The target is a P pilus assembly/Cpx signaling pathway, periplasmic inhibitor/zinc-resistance associated protein from Bacteroidaceae: MGMLTLQSVNAQRKEGKTRTPEQMVEKLDKKLNLTDEQEKQITTLYSDFFKQDLSREERKSAMQELEKKITSLLTDEQKEAFEQMKKERPQRQKQ

The starting design is a 90-residue minibinder: PSLLERARIIIRRLRNGADIRVMAREIRRVLRELDREAPNDPEAQEQIGFIYMMVTFLVDDEDENINEDWVRQELIKLALKAEDVILDVQ

Predicted complex (target, then binder):
Amino acid sequence: MGMLTLQSVNAQRKEGKTRTPEQMVEKLDKKLNLTDEQEKQITTLYSDFFKQDLSREERKSAMQELEKKITSLLTDEQKEAFEQMKKERPQRQKQ
Amino acid sequence: PSLLERARIIIRRLRNGADIRVMAREIRRVLRELDREAPNDPEAQEQIGFIYMMVTFLVDDEDENINEDWVRQELIKLALKAEDVILDVQ
């Protein structure tokens, strides 16, 4: 896994302030083991989604589309992990 | 207050500079309660789960450097989406 550090040079301009979309993808990568190409594509999807100033009706559609686009980039194993991540938020074991 | 009122309060507080970590926890609490109120609505549960996950990834206690202005804007958008789901469930 001998990675070059060229990516760290690109982060120099905002090492903590402008990395938030990349930070979201980093968290996803920790759970899904994304390829570099998947990370790049998902970062673009998040950035495009969060740039939009959407009406209420448009937000409903855009959120579903974002989820669908992310899922389409994933392998079957990654999709299963993604579904488990979505289920983790309910902590109601004794319901 | 109703889940809808709570979501609207969260949005207003975020716009007025409330602590993003506190507000993210409040959004997650609203979403957990909404999940309880829609036990037989799998479409709503899917949306709740995705929003919950996005809020969790957007605001993490382990982040050392958060772009607070960006996070606040995005959290508002997620809170608005939670409001949308509340309206659809009710």

The site is mostly helical. The binder's third and fourth helices cover a nonpolar surface that includes target Met24, Phe50, Met63 and Phe82, bordered by target Lys27, Arg56, Arg59 and Arg89. All structures here are computed rather than measured, so read every effect on binding as a prediction.

## Candidate 1

What does aspartate in place of Lys77 do, given that this helix 4 lysine hydrogen-bonds to the backbone of target Phe50 and Gln52?

The candidate scores level with its parent, the starting design, which stays. Aspartate makes no lasting contact, so those bonds appear dispensable in this setting.

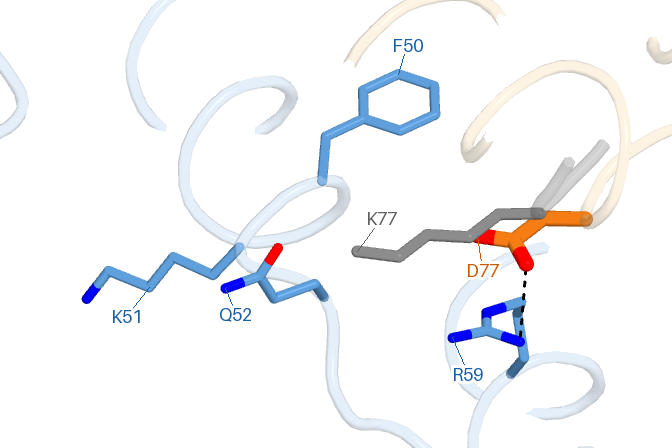
Aspartate (orange) in place of Lys77 (gray), with target Phe50, Lys51, Gln52 and Arg59 in blue. Only one of the repeated predictions is pictured each time, with dashes for its possible hydrogen bonds; the description keeps to bonds found in a majority of the models.

## Candidate 2

Binder Ile48, in helix 3, only grazes target Arg89. How does glutamate in its place fare?

It scores below the parent, and no reliable pose emerges. Isoleucine may support the binder's own packing, where a charge would be costly.

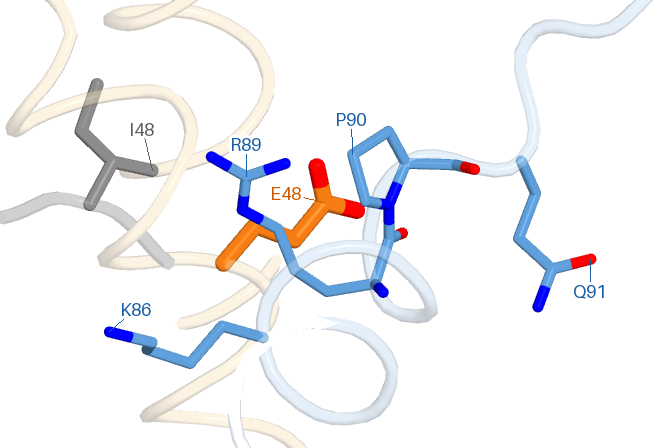
Glutamate in place of Ile48, laid onto the parent's pose near target Lys86, Arg89 and Pro90.

## Candidate 3

Binder Phe50, in helix 3, rests against target Met63, Leu66, Glu67, Phe82 and Lys86. What follows from tryptophan in its place?

This change scores below the parent. The binder's placement becomes uncertain, perhaps because the double ring is too large for the space.

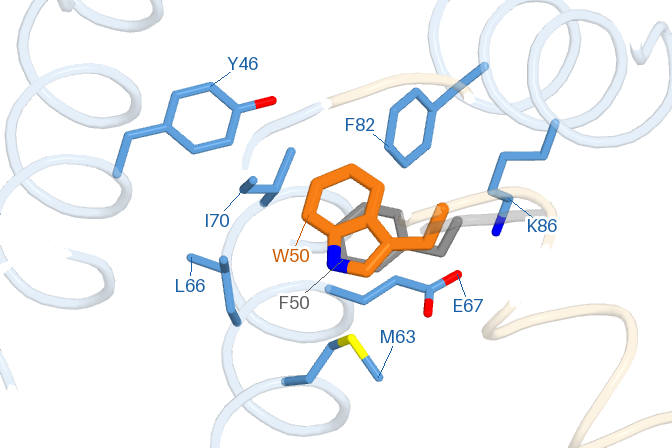
Tryptophan in place of binder Phe50, among target Met63, Leu66, Glu67 and Phe82.

## Candidate 4

What about leucine in place of Phe57? This helix 3 residue lies against target Lys27, Leu28 and Met85, with a backbone hydrogen bond to that lysine.

The candidate scores far above the parent and succeeds it. Leucine keeps the bond and trades target Met85 for Met24, while binder Asp60 loses its salt bridge to target Lys27. A smaller, branched side chain probably fits this patch more comfortably.

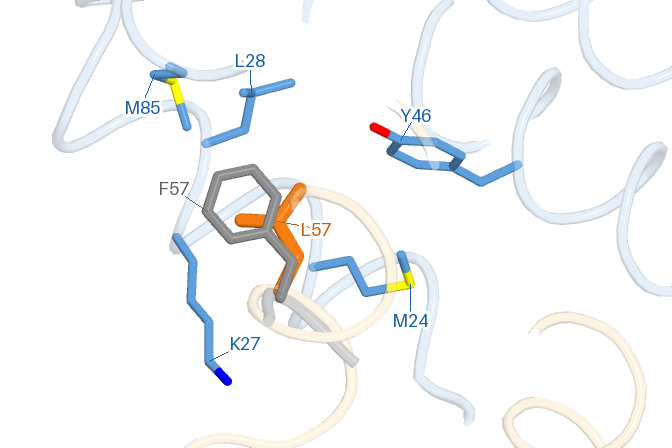
Leucine in place of Phe57, beside target Met24, Lys27, Leu28 and Met85.

## Candidate 5

Binder Asp35, in helix 2, forms a salt bridge with target Arg89. Does serine in its place matter?

The two designs score about alike, and the parent stays. Serine hardly reaches the arginine, suggesting that the bridge adds little.

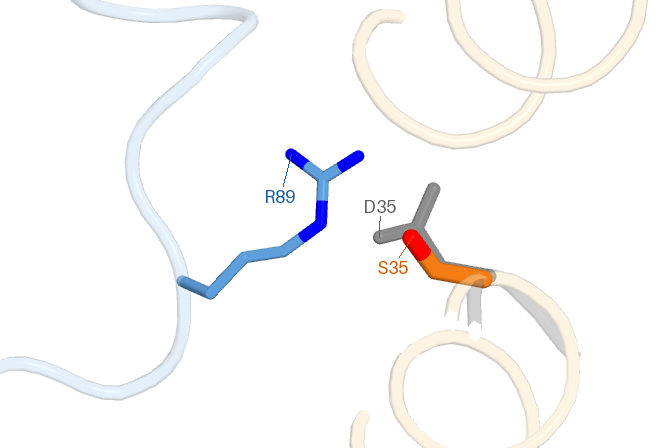
Serine in place of Asp35, near target Arg89.

## Candidate 6

Binder Glu46, in helix 3, pairs with target Lys86 but sits near the like charges of target Glu67 and Glu83. How does lysine in its place compare?

The reversal scores below the parent. Lysine finds no steady partner in either glutamate, so it seems to give up a salt bridge without making one of its own.

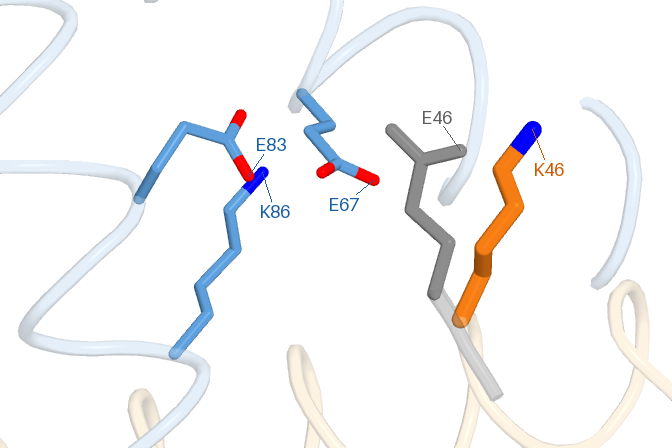
Lysine in place of Glu46, with target Glu67, Glu83 and Lys86.

## Candidate 7

What comes of tryptophan in place of Val59, a loop residue that just brushes target Lys27?

The result falls below the parent. Tryptophan touches the lysine just as lightly, so the contacts leave the drop unexplained.

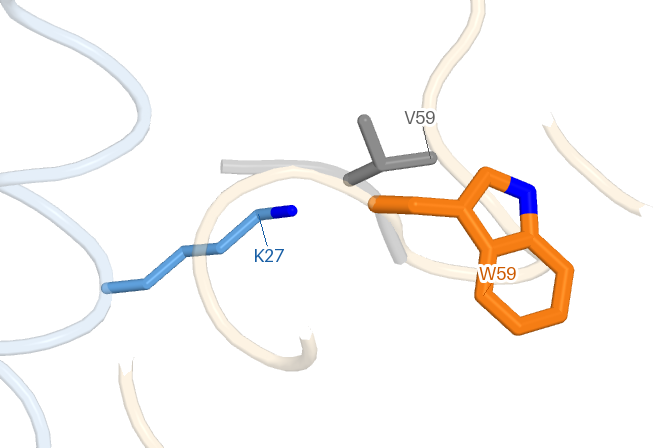
Tryptophan in place of Val59, near target Lys27.

## Candidate 8

Binder Glu74, in helix 4, leans on target Phe50. Where does tyrosine in its place rank?

It scores far above the parent and is carried forward with Leu57. Tyrosine spans target Thr20, Pro21, Met24 and Phe50, and binder Asp60 regains its salt bridge. A broad ring likely suits this largely nonpolar surface better than a carboxylate, which prefers water.

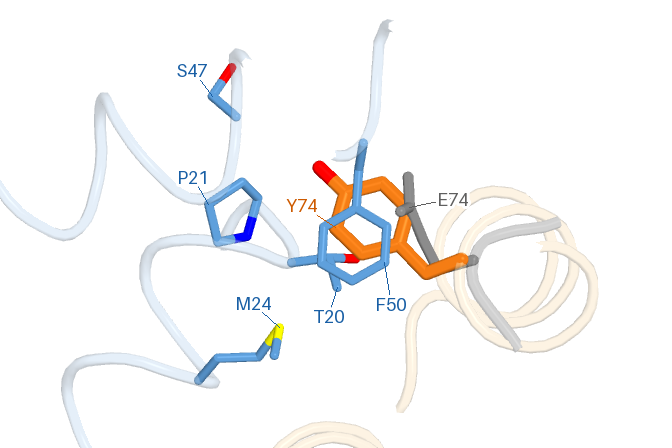
Tyrosine in place of Glu74, with target Thr20, Pro21, Met24 and Phe50.

## Candidate 9

Besides its backbone bonds, binder Lys77 now packs against target Phe50 and pairs with target Asp53. What does asparagine in its place do?

This candidate scores below the parent. Only the packing survives. Since aspartate was tolerated in an earlier parent, the value of lysine's polar contacts may depend on its surroundings.

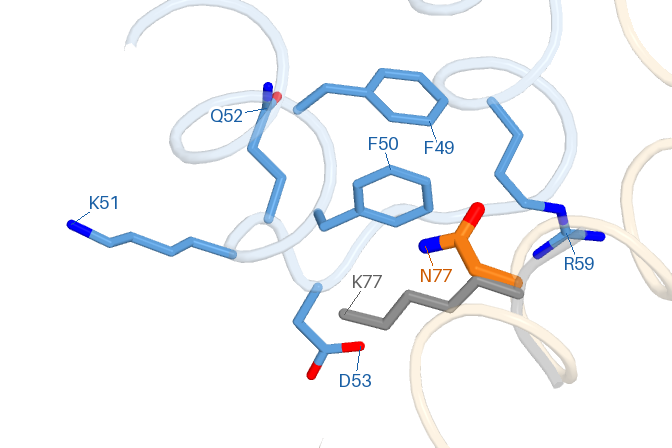
Asparagine in place of Lys77, near target Phe50, Gln52 and Asp53.

## Candidate 10

How does isoleucine in place of Trp70 fare, when this helix 4 tryptophan now only skims target Thr20?

Scoring above the parent, it becomes the new one. Isoleucine settles against the threonine, so a compact side chain plausibly fits better than a large, underused ring.

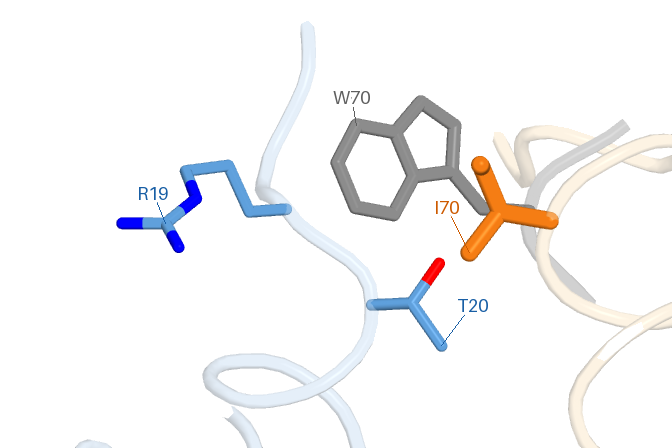
Isoleucine in place of Trp70, beside target Arg19 and Thr20.

## Candidate 11

Binder Glu64, in a loop, has a glancing contact with target Gln23. What happens with aspartate in its place?

It scores on a par with the parent, which is kept. The shorter acid has no stable contact, but there was apparently little to lose.

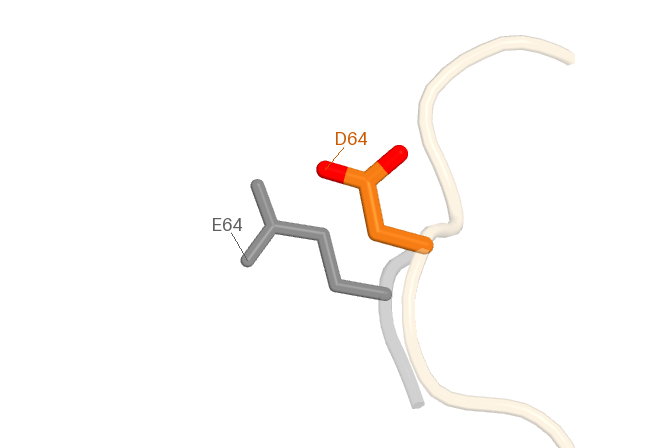
Aspartate in place of Glu64, with no target residue close enough to draw.

## Candidate 12

What about asparagine in place of binder Phe50, whose ring still meets target Met63, Leu66, Glu67, Phe82 and Lys86?

The candidate scores about even and is not adopted. Asparagine hydrogen-bonds to target Glu67, while binder Met54 picks up target Phe49 and Phe50. These gains may offset the lost ring, at a position that seems to tolerate shrinking better than enlargement.

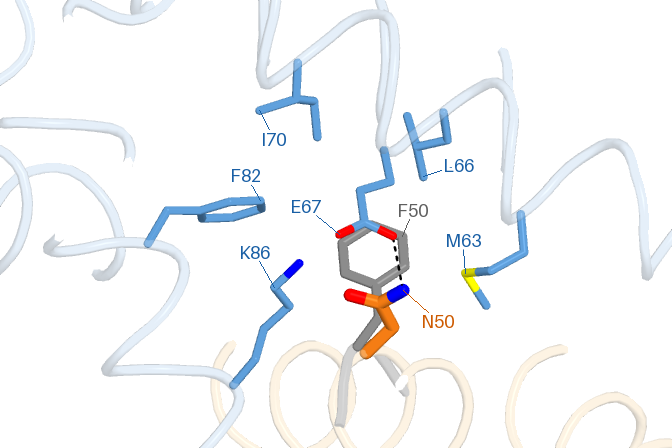
Asparagine in place of binder Phe50, among target Met63, Leu66, Glu67 and Phe82.

## Candidate 13

Binder Leu78, in helix 4, sits against target Phe50. How does phenylalanine in its place compare?

It scores far below the parent. The ring adds target Phe49 and Met63, but binder Tyr74 loses target Pro21 and Met24, and binder Met54 loses target Leu66. The extra bulk probably disturbs its neighbors' packing.

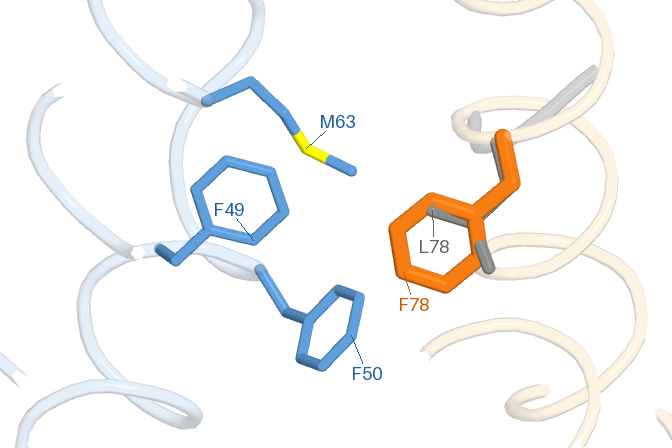
Phenylalanine in place of Leu78, with target Phe49, Phe50 and Met63.

## Candidate 14

Does aspartate in place of Asn67, a loop residue at the edge of target Thr20, make a difference?

Candidate and parent score alike, so the parent remains. Aspartate only grazes target Lys17 and Thr20, presumably too loosely for its charge to help.

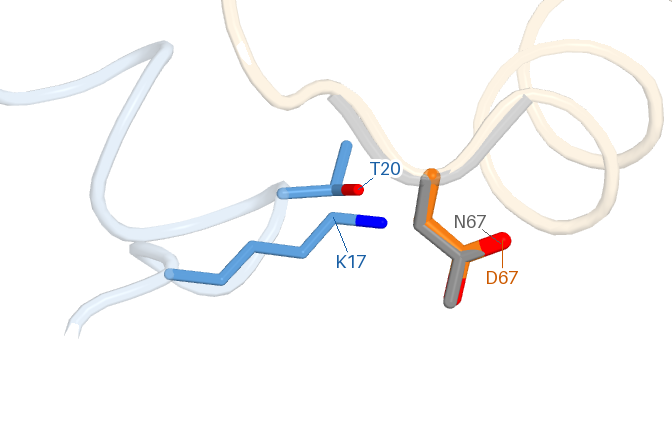
Aspartate in place of Asn67, near target Lys17 and Thr20.

## Candidate 15

Binder Lys81, in helix 4, lies along target Met63. What does methionine in its place bring?

It scores level with the parent and is set aside. Methionine also reaches target Phe49 and Arg59, but binder Met54 loses target Met63 and Leu66, so gains and losses may cancel.

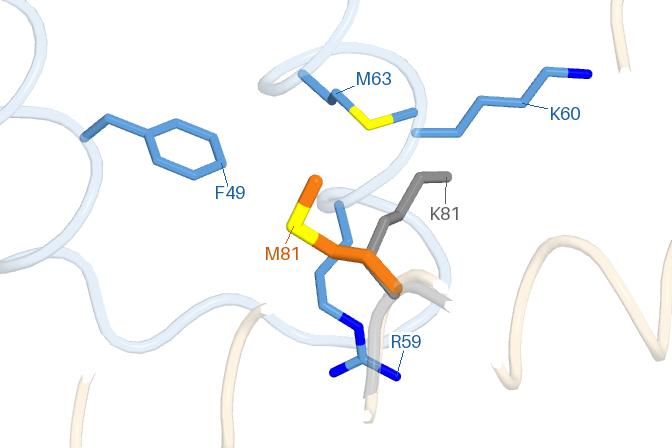
Methionine in place of Lys81, with target Phe49, Arg59 and Met63.

## Candidate 16

What follows from glutamate in place of Arg32, a helix 2 residue that scarcely meets target Pro90?

The ranking is essentially unchanged, as is the parent. Glutamate stays equally peripheral, which likely explains why either charge serves. Binder Lys77 regains a salt bridge to target Asp53 without evident benefit.

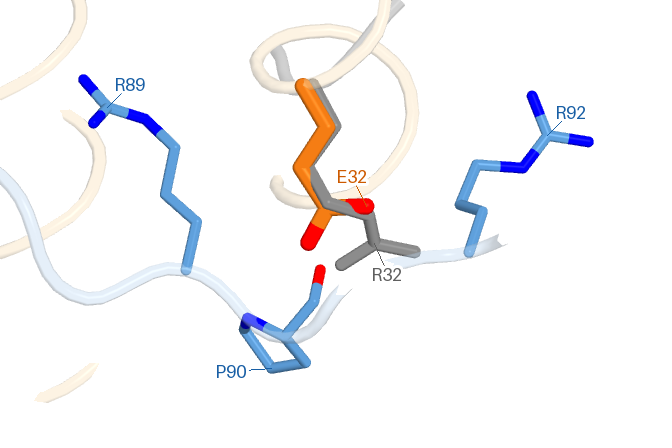
Glutamate in place of Arg32, near target Arg89, Pro90 and Arg92.

## Candidate 17

Binder Asp60, in a loop, now touches target Lys27 only faintly. How does tyrosine in its place do?

It scores about the same, and the parent stands. The ring lies against the lysine, but packing at this rim seems to add little.

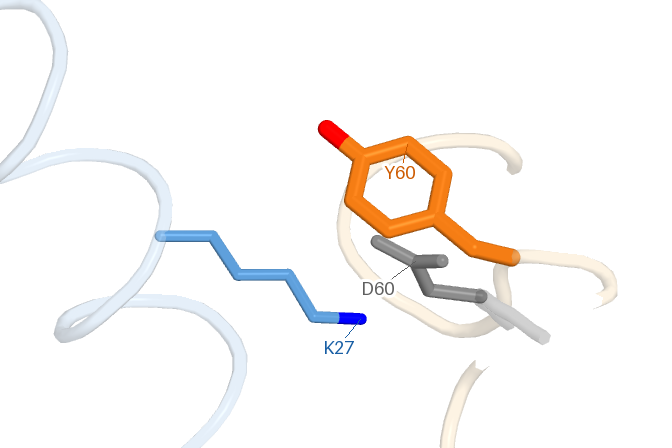
Tyrosine in place of Asp60, beside target Lys27.

## Candidate 18

Binder Met53, in helix 3, nestles among target Phe82, Met85 and Lys86. What happens with tyrosine in its place?

The change scores below the parent. Tyrosine keeps only target Met85, suggesting that a rigid ring cannot follow this surface as flexible methionine does.

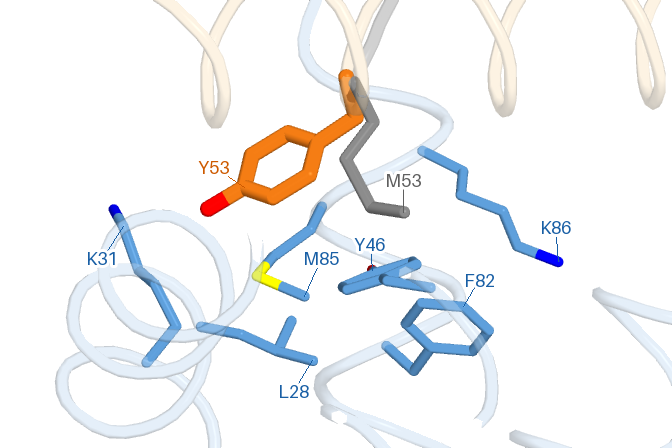
Tyrosine in place of Met53, with target Phe82, Met85 and Lys86.

## What the predictions favor

The best design combines Leu57, Ile70 and Tyr74 and scores far above the start: PSLLERARIIIRRLRNGADIRVMAREIRRVLRELDREAPNDPEAQEQIGFIYMMVTLLVDDEDENINEDIVRQYLIKLALKAEDVILDVQ

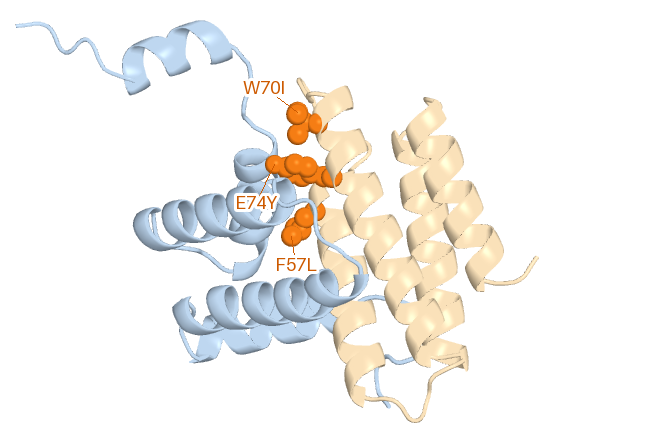
The final complex, with the target pale blue, the binder pale orange and the changed side chains as orange spheres.

The predictions favor well-fitted packing around target Thr20, Pro21, Met24, Leu28 and Phe50. On the binder, that means branched aliphatic side chains at 57 and 70, an aromatic ring at 74, and leucine at 78. They also favor keeping flexible Met53 against target Phe82, acidic Glu46 opposite target Lys86 and, in at least one setting, Lys77. Binder Met54 and Asp84, never varied, supply further modeled packing and salt bridges to target Arg56 and Arg59, respectively.

The changes tried at peripheral binder positions 32, 35, 60, 64 and 67 make little predicted difference, and position 50 accepts phenylalanine or asparagine. The models disfavor glutamate at 48, lysine at 46, and bulkier aromatics at 50, 53, 59 and especially 78, where added contacts come at the expense of neighboring ones.